D70 of the target, an aspartate on the C-terminal helix of the bacterial hydrogenase assembly protein HypC, sat where two loops of the starting nanobody converged. Every effect on binding described here came from computational scoring of modelled structures, not from experiment.

The target sequence was: MCQAIPGEVLAITPNSQPLVGRVDFRGMVREICLDCVPDVAIGEFVIVHAGFAISKMDKEEAKKTLELFDILDSAS

The starting nanobody, 124 residues long, was: QVQLVESGGGLVQAGGSLRLSCAASRRSLSLRTMAWFRQAPGKEREFVAKIDTVLGTTTYGDSVKGRFTISRDKGKNTVYLQMDSLKPEDTAVYYCAAAYGLAKTNSPEEFDYWGQGTQVTVSS

Modelled complex:
Amino acid sequence: MCQAIPGEVLAITPNSQPLVGRVDFRGMVREICLDCVPDVAIGEFVIVHAGFAISKMDKEEAKKTLELFDILDSAS
Amino acid sequence: QVQLVESGGGLVQAGGSLRLSCAASRRSLSLRTMAWFRQAPGKEREFVAKIDTVLGTTTYGDSVKGRFTISRDKGKNTVYLQMDSLKPEDTAVYYCAAAYGLAKTNSPEEFDYWGQGTQVTVSS
């Protein structure tokens, strides 16, 4: 099971169907469908698969995961 | 682990200018918020400025607004603090701080990493 890059919700598009938002993945911003996490807020982290946020991710867990990615990049 | 290194501190006369730099010692693509704090002897750390590395939004403490400017060099993962119209009350150790997530407040608790600090002294 590969470690996914946590996505941080930057903005949620009002009145969108499907619900979409802008999500940051380590500096890469993508439009993501948020229908499966309709209670998500700006600044919260999500796990994304195939353009969909499938679950929310605990903020402290997300930060640790992001630190791991930075560590791995430095070791290369 | 990310290490932050400040530079550019020194002695300057009131009314002068100084530019601080803060560089990450390793490549860090994940840092969302970078900030400057300062601490004078016998005082609590005071928020100075922060920048959102994705959106570019900046926020300033009331005591420095209009005089200080935070900016970022995306290619070097470096943040700067331009300090103009310096006053003796700006004398402090200036600390760089960084966080993996959005800093919703200006509290030090929002930040995951801290530099060692650089001394700025403003003489009258």

Numbering runs sequentially along each chain rather than by an antibody scheme. Binder S28, L29 and S30 in CDR1 and Y100 in CDR3 made hydrogen bonds to target D70. Further back along the helix, binder D112 paired with target K63 and binder Y113 with target E67. On the neighbouring strands, binder R32 formed a salt bridge with target E8, and V54 in CDR2 rested against target D24. All replacements were in the binder, each step building on the current lead.

With L29I applied, binding was predicted to be enhanced. This CDR1 residue still leaned on target R26, but its backbone hydrogen bond to target D70 disappeared, as did those from binder S28 to target D70 and from binder S30 to the target L66 backbone. Those losses do not explain a gain, though a β-branched side chain may have suited the loop's shape. The variant became the current lead.

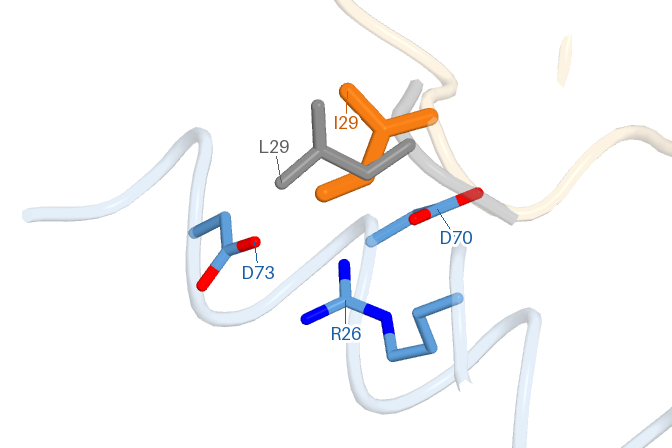
L29I, with the old side chain in gray, the new one in orange, and target R26, D70 and D73 in blue. Dashes in these pictures mark polar contacts in a single prediction; the text goes by what most predictions agree on, which may be fewer bonds.

When introduced into this binder, Y100W severely impaired predicted binding. The tyrosine had lain along target K63, L66 and E67 while hydrogen bonding to D70, whereas the tryptophan variant could not be placed reliably. The wider indole, lacking the hydroxyl, presumably could not reproduce that fit.

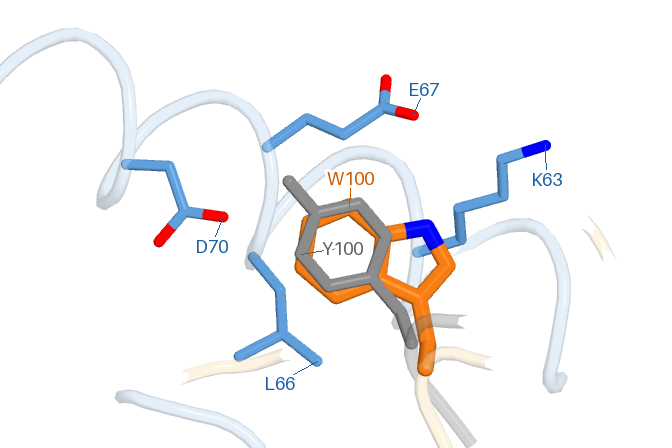
Y100W beside target K63, L66, E67 and D70.

My reading of the models was that I29L with G101F weakened binding greatly. Leucine restored the hydrogen bonds from binder positions 28 and 29 to target D70. In CDR3, phenylalanine reached target F45, K59 and K63, where glycine had only grazed the surface, but binder L102 lost its backbone hydrogen bond to target E8. Since leucine had been serviceable at the start, I suspected that the new ring had disturbed CDR3.

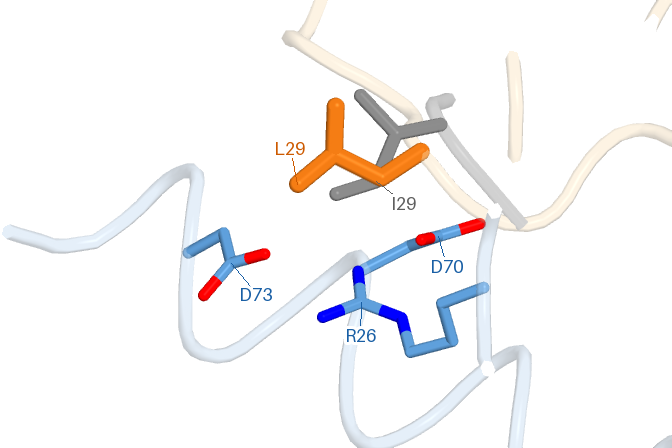
I29L near target R26, D70 and D73.

R26Y was about binding-neutral in the calculations. Like the arginine, the CDR1 tyrosine covered target I71 and S74, and it added contact with D70 and a hydrogen bond to E67. The extra contacts brought no evident benefit, and the current lead kept its arginine.

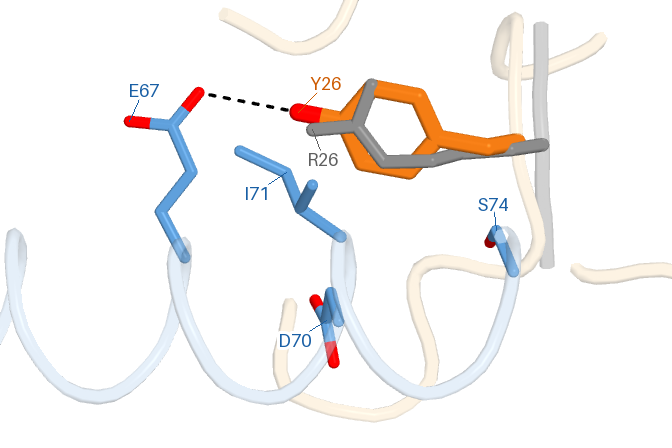
Binder R26Y with target E67, D70, I71 and S74.

Y100R likely disfavored complex formation, and strongly, according to the prediction. No dependable arrangement of the two proteins emerged. Arginine might seem a natural partner for target E67 and D70, but like tryptophan it removed the phenol, whose flat ring and terminal hydroxyl apparently suited this stretch of helix.

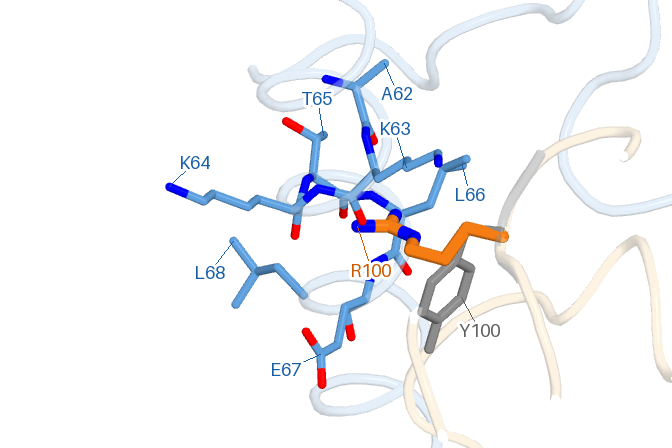
Y100R, laid onto the earlier design's pose, along target K63, L66 and E67.

The S30D and V54I variant was expected to lose much of its affinity. The serine had hydrogen bonded to target R26 and D70, and the valine had touched target D24; the variant had no well-defined binding mode. A carboxylate beside D70 could have been repelled, although the two replacements could not be separated.

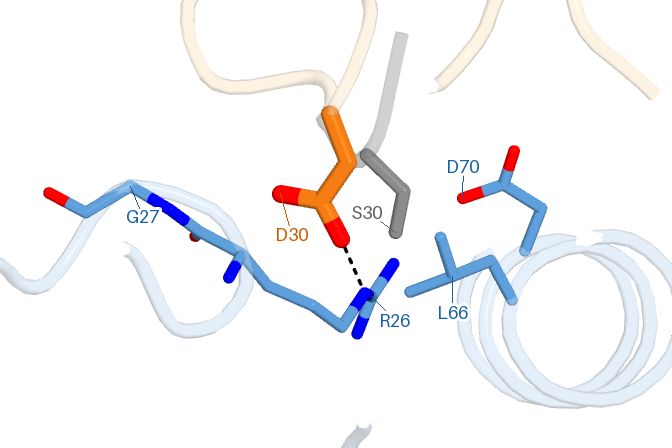
S30D among target R26, G27, L66 and D70.

With Y100W and Y113N applied, modelled binding was sharply reduced. These CDR3 tyrosines had hydrogen bonded to target D70 and E67 respectively, and without them the complex was poorly determined. Y100W alone had already done as much, so this step revealed little about the shorter asparagine.

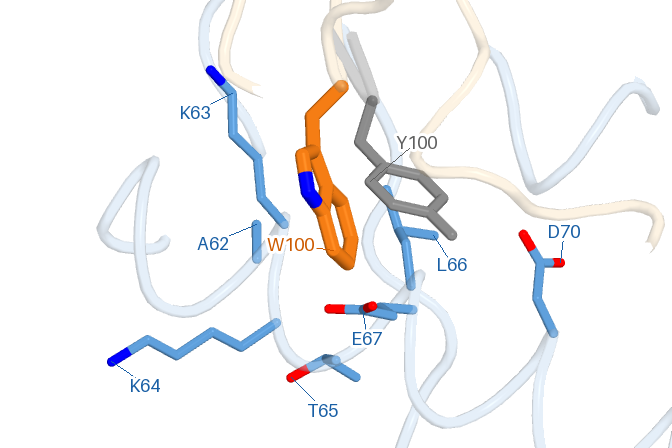
Y100W, superimposed on the earlier design's pose, with target K63, L66, E67 and D70.

Introduced together, V54K and D112W badly impaired computed binding. The model settled on no clear complex. Tryptophan removed a negative charge near target E60 but also gave up the salt bridge to target K63, while lysine put a long, charged chain where a compact valine had met target D24. Either could have been responsible.

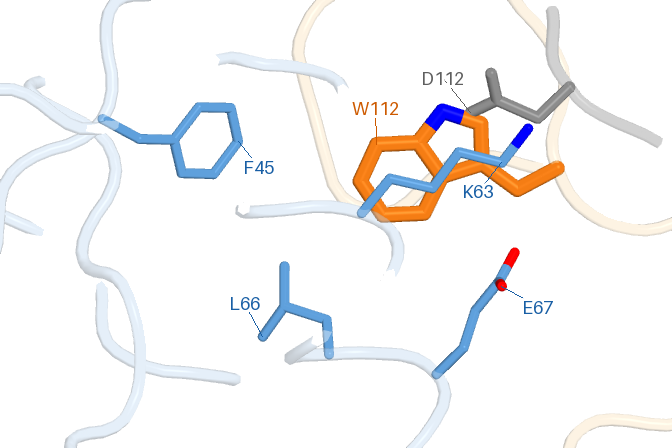
D112W near target F45, K63, L66 and E67.

I took from the prediction that L102T left binding essentially unchanged. This CDR3 position held target E8 through its backbone, and threonine kept that hydrogen bond while adding one from its hydroxyl. The main chain seemed to matter more than the side chain here, and leucine stayed in the current lead.

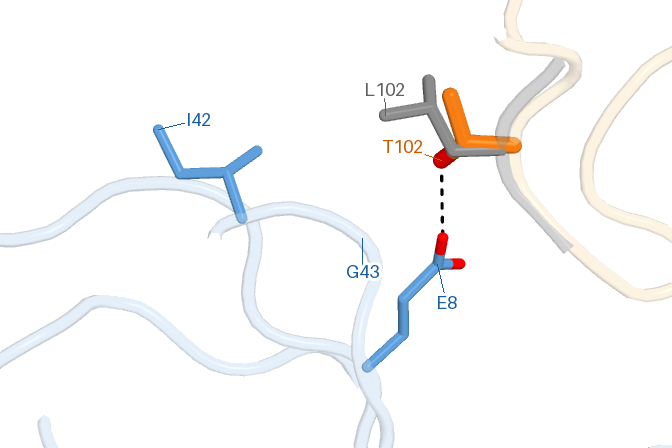
L102T beside target E8, I42 and G43.

R32T was a large predicted loss for binding. The CDR1 arginine had formed a salt bridge with target E8, and the threonine variant found no convincing position on the target. Short and uncharged, threonine could hardly stand in for it, which suggested that this pairing anchored the binder to the strands.

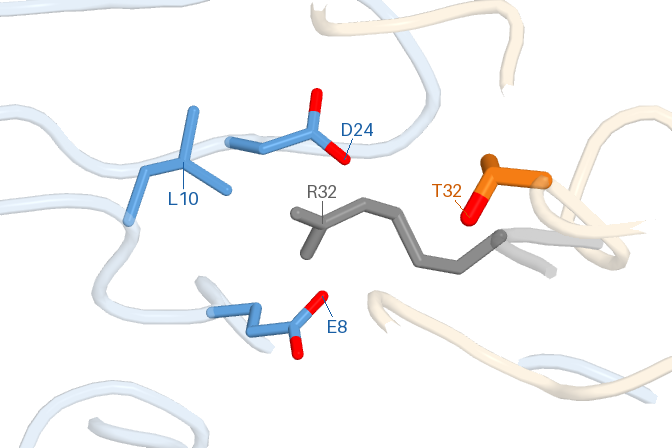
R32T facing target E8, L10 and D24.

S28H with V54Y likely disfavored complex formation by a wide margin in the model. The serine had only brushed target D70 and the valine had sat against target D24. With rings at both positions, the docking became uncertain. Crowding was plausible, but I could not say at which site.

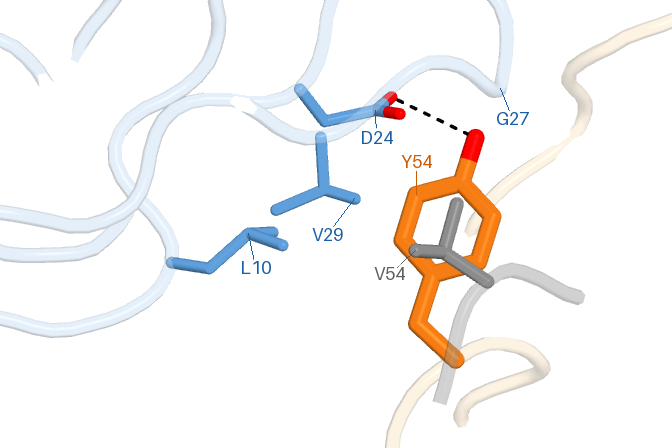
V54Y with target L10, D24, G27 and V29.

The variant carrying S30D and L55F was predicted to lose affinity heavily. It yielded no trustworthy complex. Binder L55 in CDR2 had merely skimmed target L10 and R22, whereas S30 was closely engaged with target D70. Seeing S30D fare poorly with a different partner strengthened the case for charge repulsion without proving it.

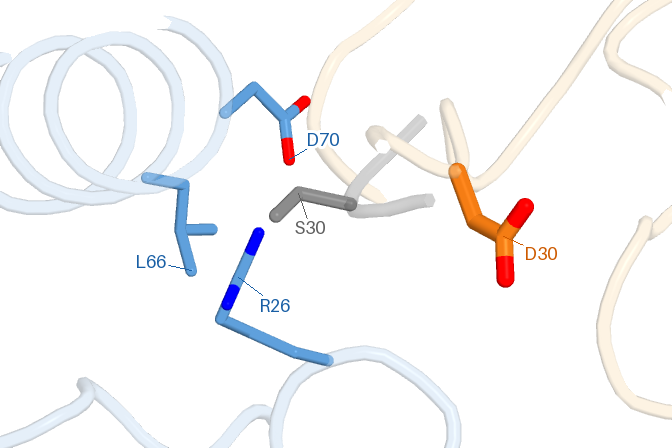
S30D, placed on the earlier design's pose, near target R26, L66 and D70.

With S28D and V54W applied, computed binding fell steeply. Again the binder's placement was unresolved. Aspartate brought negative charge close to target D70, and tryptophan demanded far more room than valine beside target D24. Every replacement of V54 had fared poorly, but always in company, so its own tolerance remained unknown.

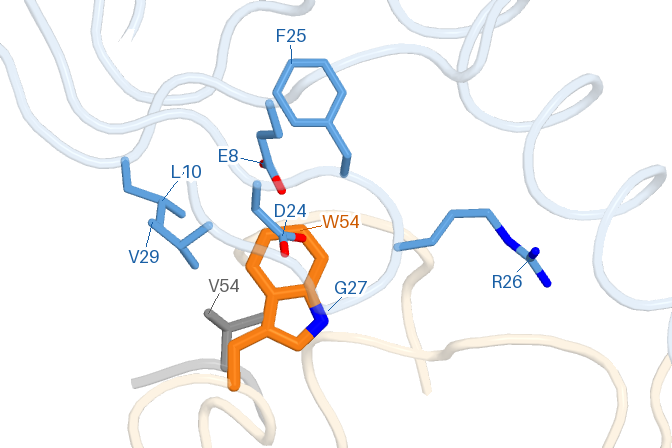
V54W, overlaid on the earlier design's pose, amid target E8, L10, D24, R26 and V29.

When introduced into this binder, R26L and S30Y improved predicted binding. Leucine lay across target D70, I71 and S74, offering a nonpolar surface to the isoleucine. Tyrosine gave up the serine's side-chain hydrogen bonds and its contact with target L66, settling against target R26 and G27 while keeping the backbone bond to D70.

Nearby, binder I29 left target R26, binder S28 gained contact with target D73 and a backbone hydrogen bond to S74, and framework V2 met target E67. I inferred that CDR1 had seated itself more fully along the helix, though neither replacement could claim the credit alone. Both were carried forward in the current lead.

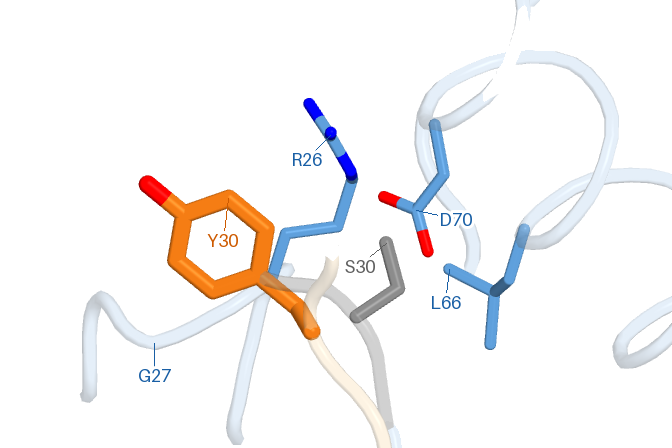
S30Y with target R26, G27, L66 and D70.

The calculations led me to expect that L26I weakened binding drastically. Leucine's contacts with target D70, I71 and S74 gave way to an ill-defined complex. Arginine, tyrosine and leucine had all been accommodated here, and none branches at the β-carbon, so isoleucine's bulk near the backbone was a plausible cause.

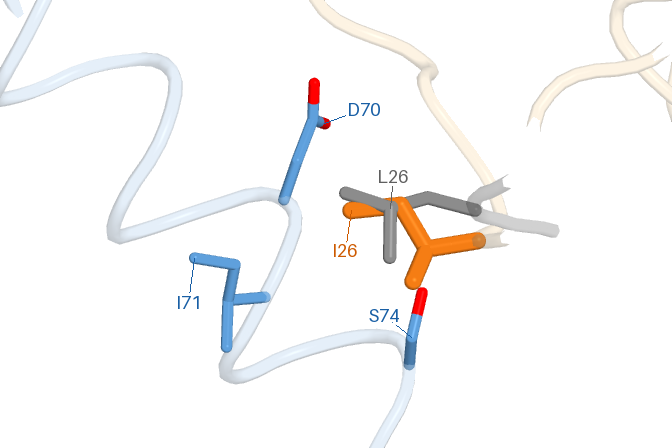
L26I against target D70, I71 and S74.

S28K with R32K was a major loss for modelled binding. K28 kept the serine's contacts with target D73 and S74, and K32 formed salt bridges with both target E8 and D24. Binder L102 gained contact with target E8 and L10, but binder V54 came away from target L10 and D24, and binder Y100 from target K63. The added salt bridge may have come at the price of close packing, although neither lysine was tested alone.

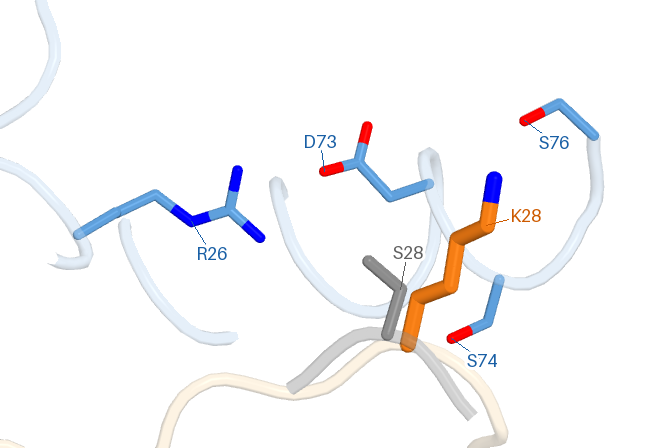
S28K near target R26, D73, S74 and S76.

Y113D was predicted to disfavor complex formation strongly. The tyrosine had both lain against target E67 and hydrogen bonded to it, and the variant had no credible docked arrangement. Aspartate removed the ring and presented a negative charge to a glutamate, and both changes probably hurt.

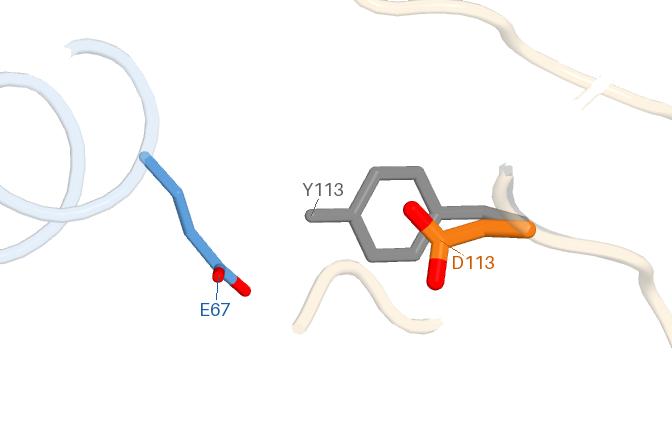
Y113D, set on the earlier design's pose, opposite target E67.

The I29E and K104G variant was expected to suffer a large drop in affinity. In the current lead, I29 touched target D70, and K104 in CDR3 hydrogen bonded to the target I42 backbone; the variant could not be positioned with any assurance. Glutamate may have repelled D70, while glycine removed the lysine side chain and could have loosened the loop.

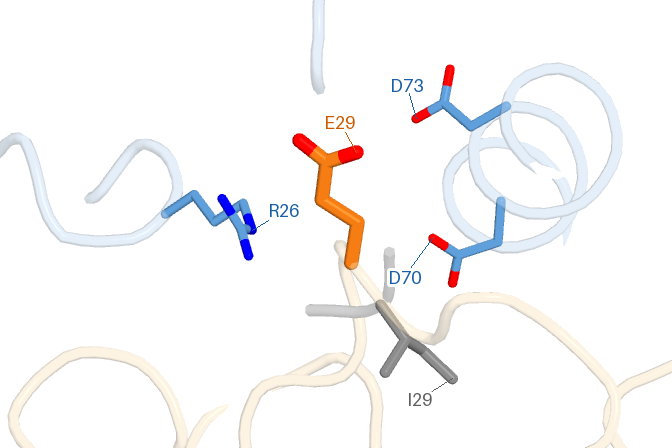
I29E near target R26, D70 and D73.

The best design overall combined L29I, R26L and S30Y. It was predicted to bind far better than the starting nanobody, with moderate confidence in its modelled interface.

Its sequence was: QVQLVESGGGLVQAGGSLRLSCAASLRSIYLRTMAWFRQAPGKEREFVAKIDTVLGTTTYGDSVKGRFTISRDKGKNTVYLQMDSLKPEDTAVYYCAAAYGLAKTNSPEEFDYWGQGTQVTVSS

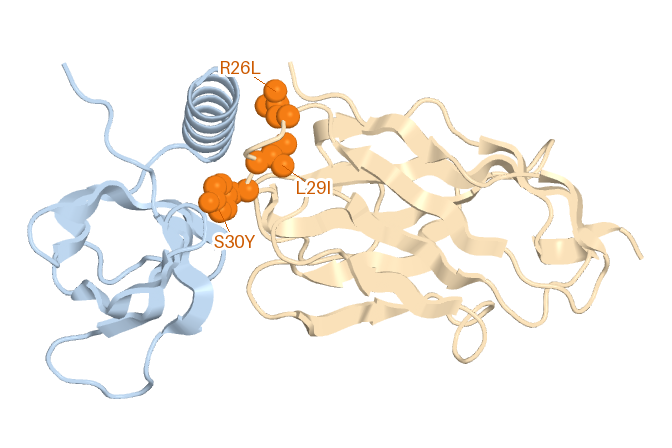
The whole final complex, with the target in pale blue, the binder in pale orange and the side chains that differ from the start as orange spheres.

The predictions favored a binder that covered the target's acidic helix with uncharged side chains while holding the adjacent strands with a positive one. The clearest preferences were tyrosine at binder position 100, spanning target K63 to D70, tyrosine at 113 against target E67, and arginine at 32 paired with target E8. In CDR1 they favored isoleucine at 29, together with leucine at 26 over target I71 and tyrosine at 30 against target R26 and G27. Binder position 102 accepted leucine or threonine, its backbone bonding to target E8 either way. Binder V54, G101, K104 and D112 seemed prudent to keep, though none was replaced alone.

The predictions argued against isoleucine at 26, tryptophan or arginine at 100, threonine at 32 and aspartate at 113. They also discouraged acidic residues at 28, 29 and 30, near target D70, although that evidence came only from paired replacements. Extra hydrogen bonds or salt bridges were not in themselves enough to improve predicted binding; the fit of the loops appeared to matter more.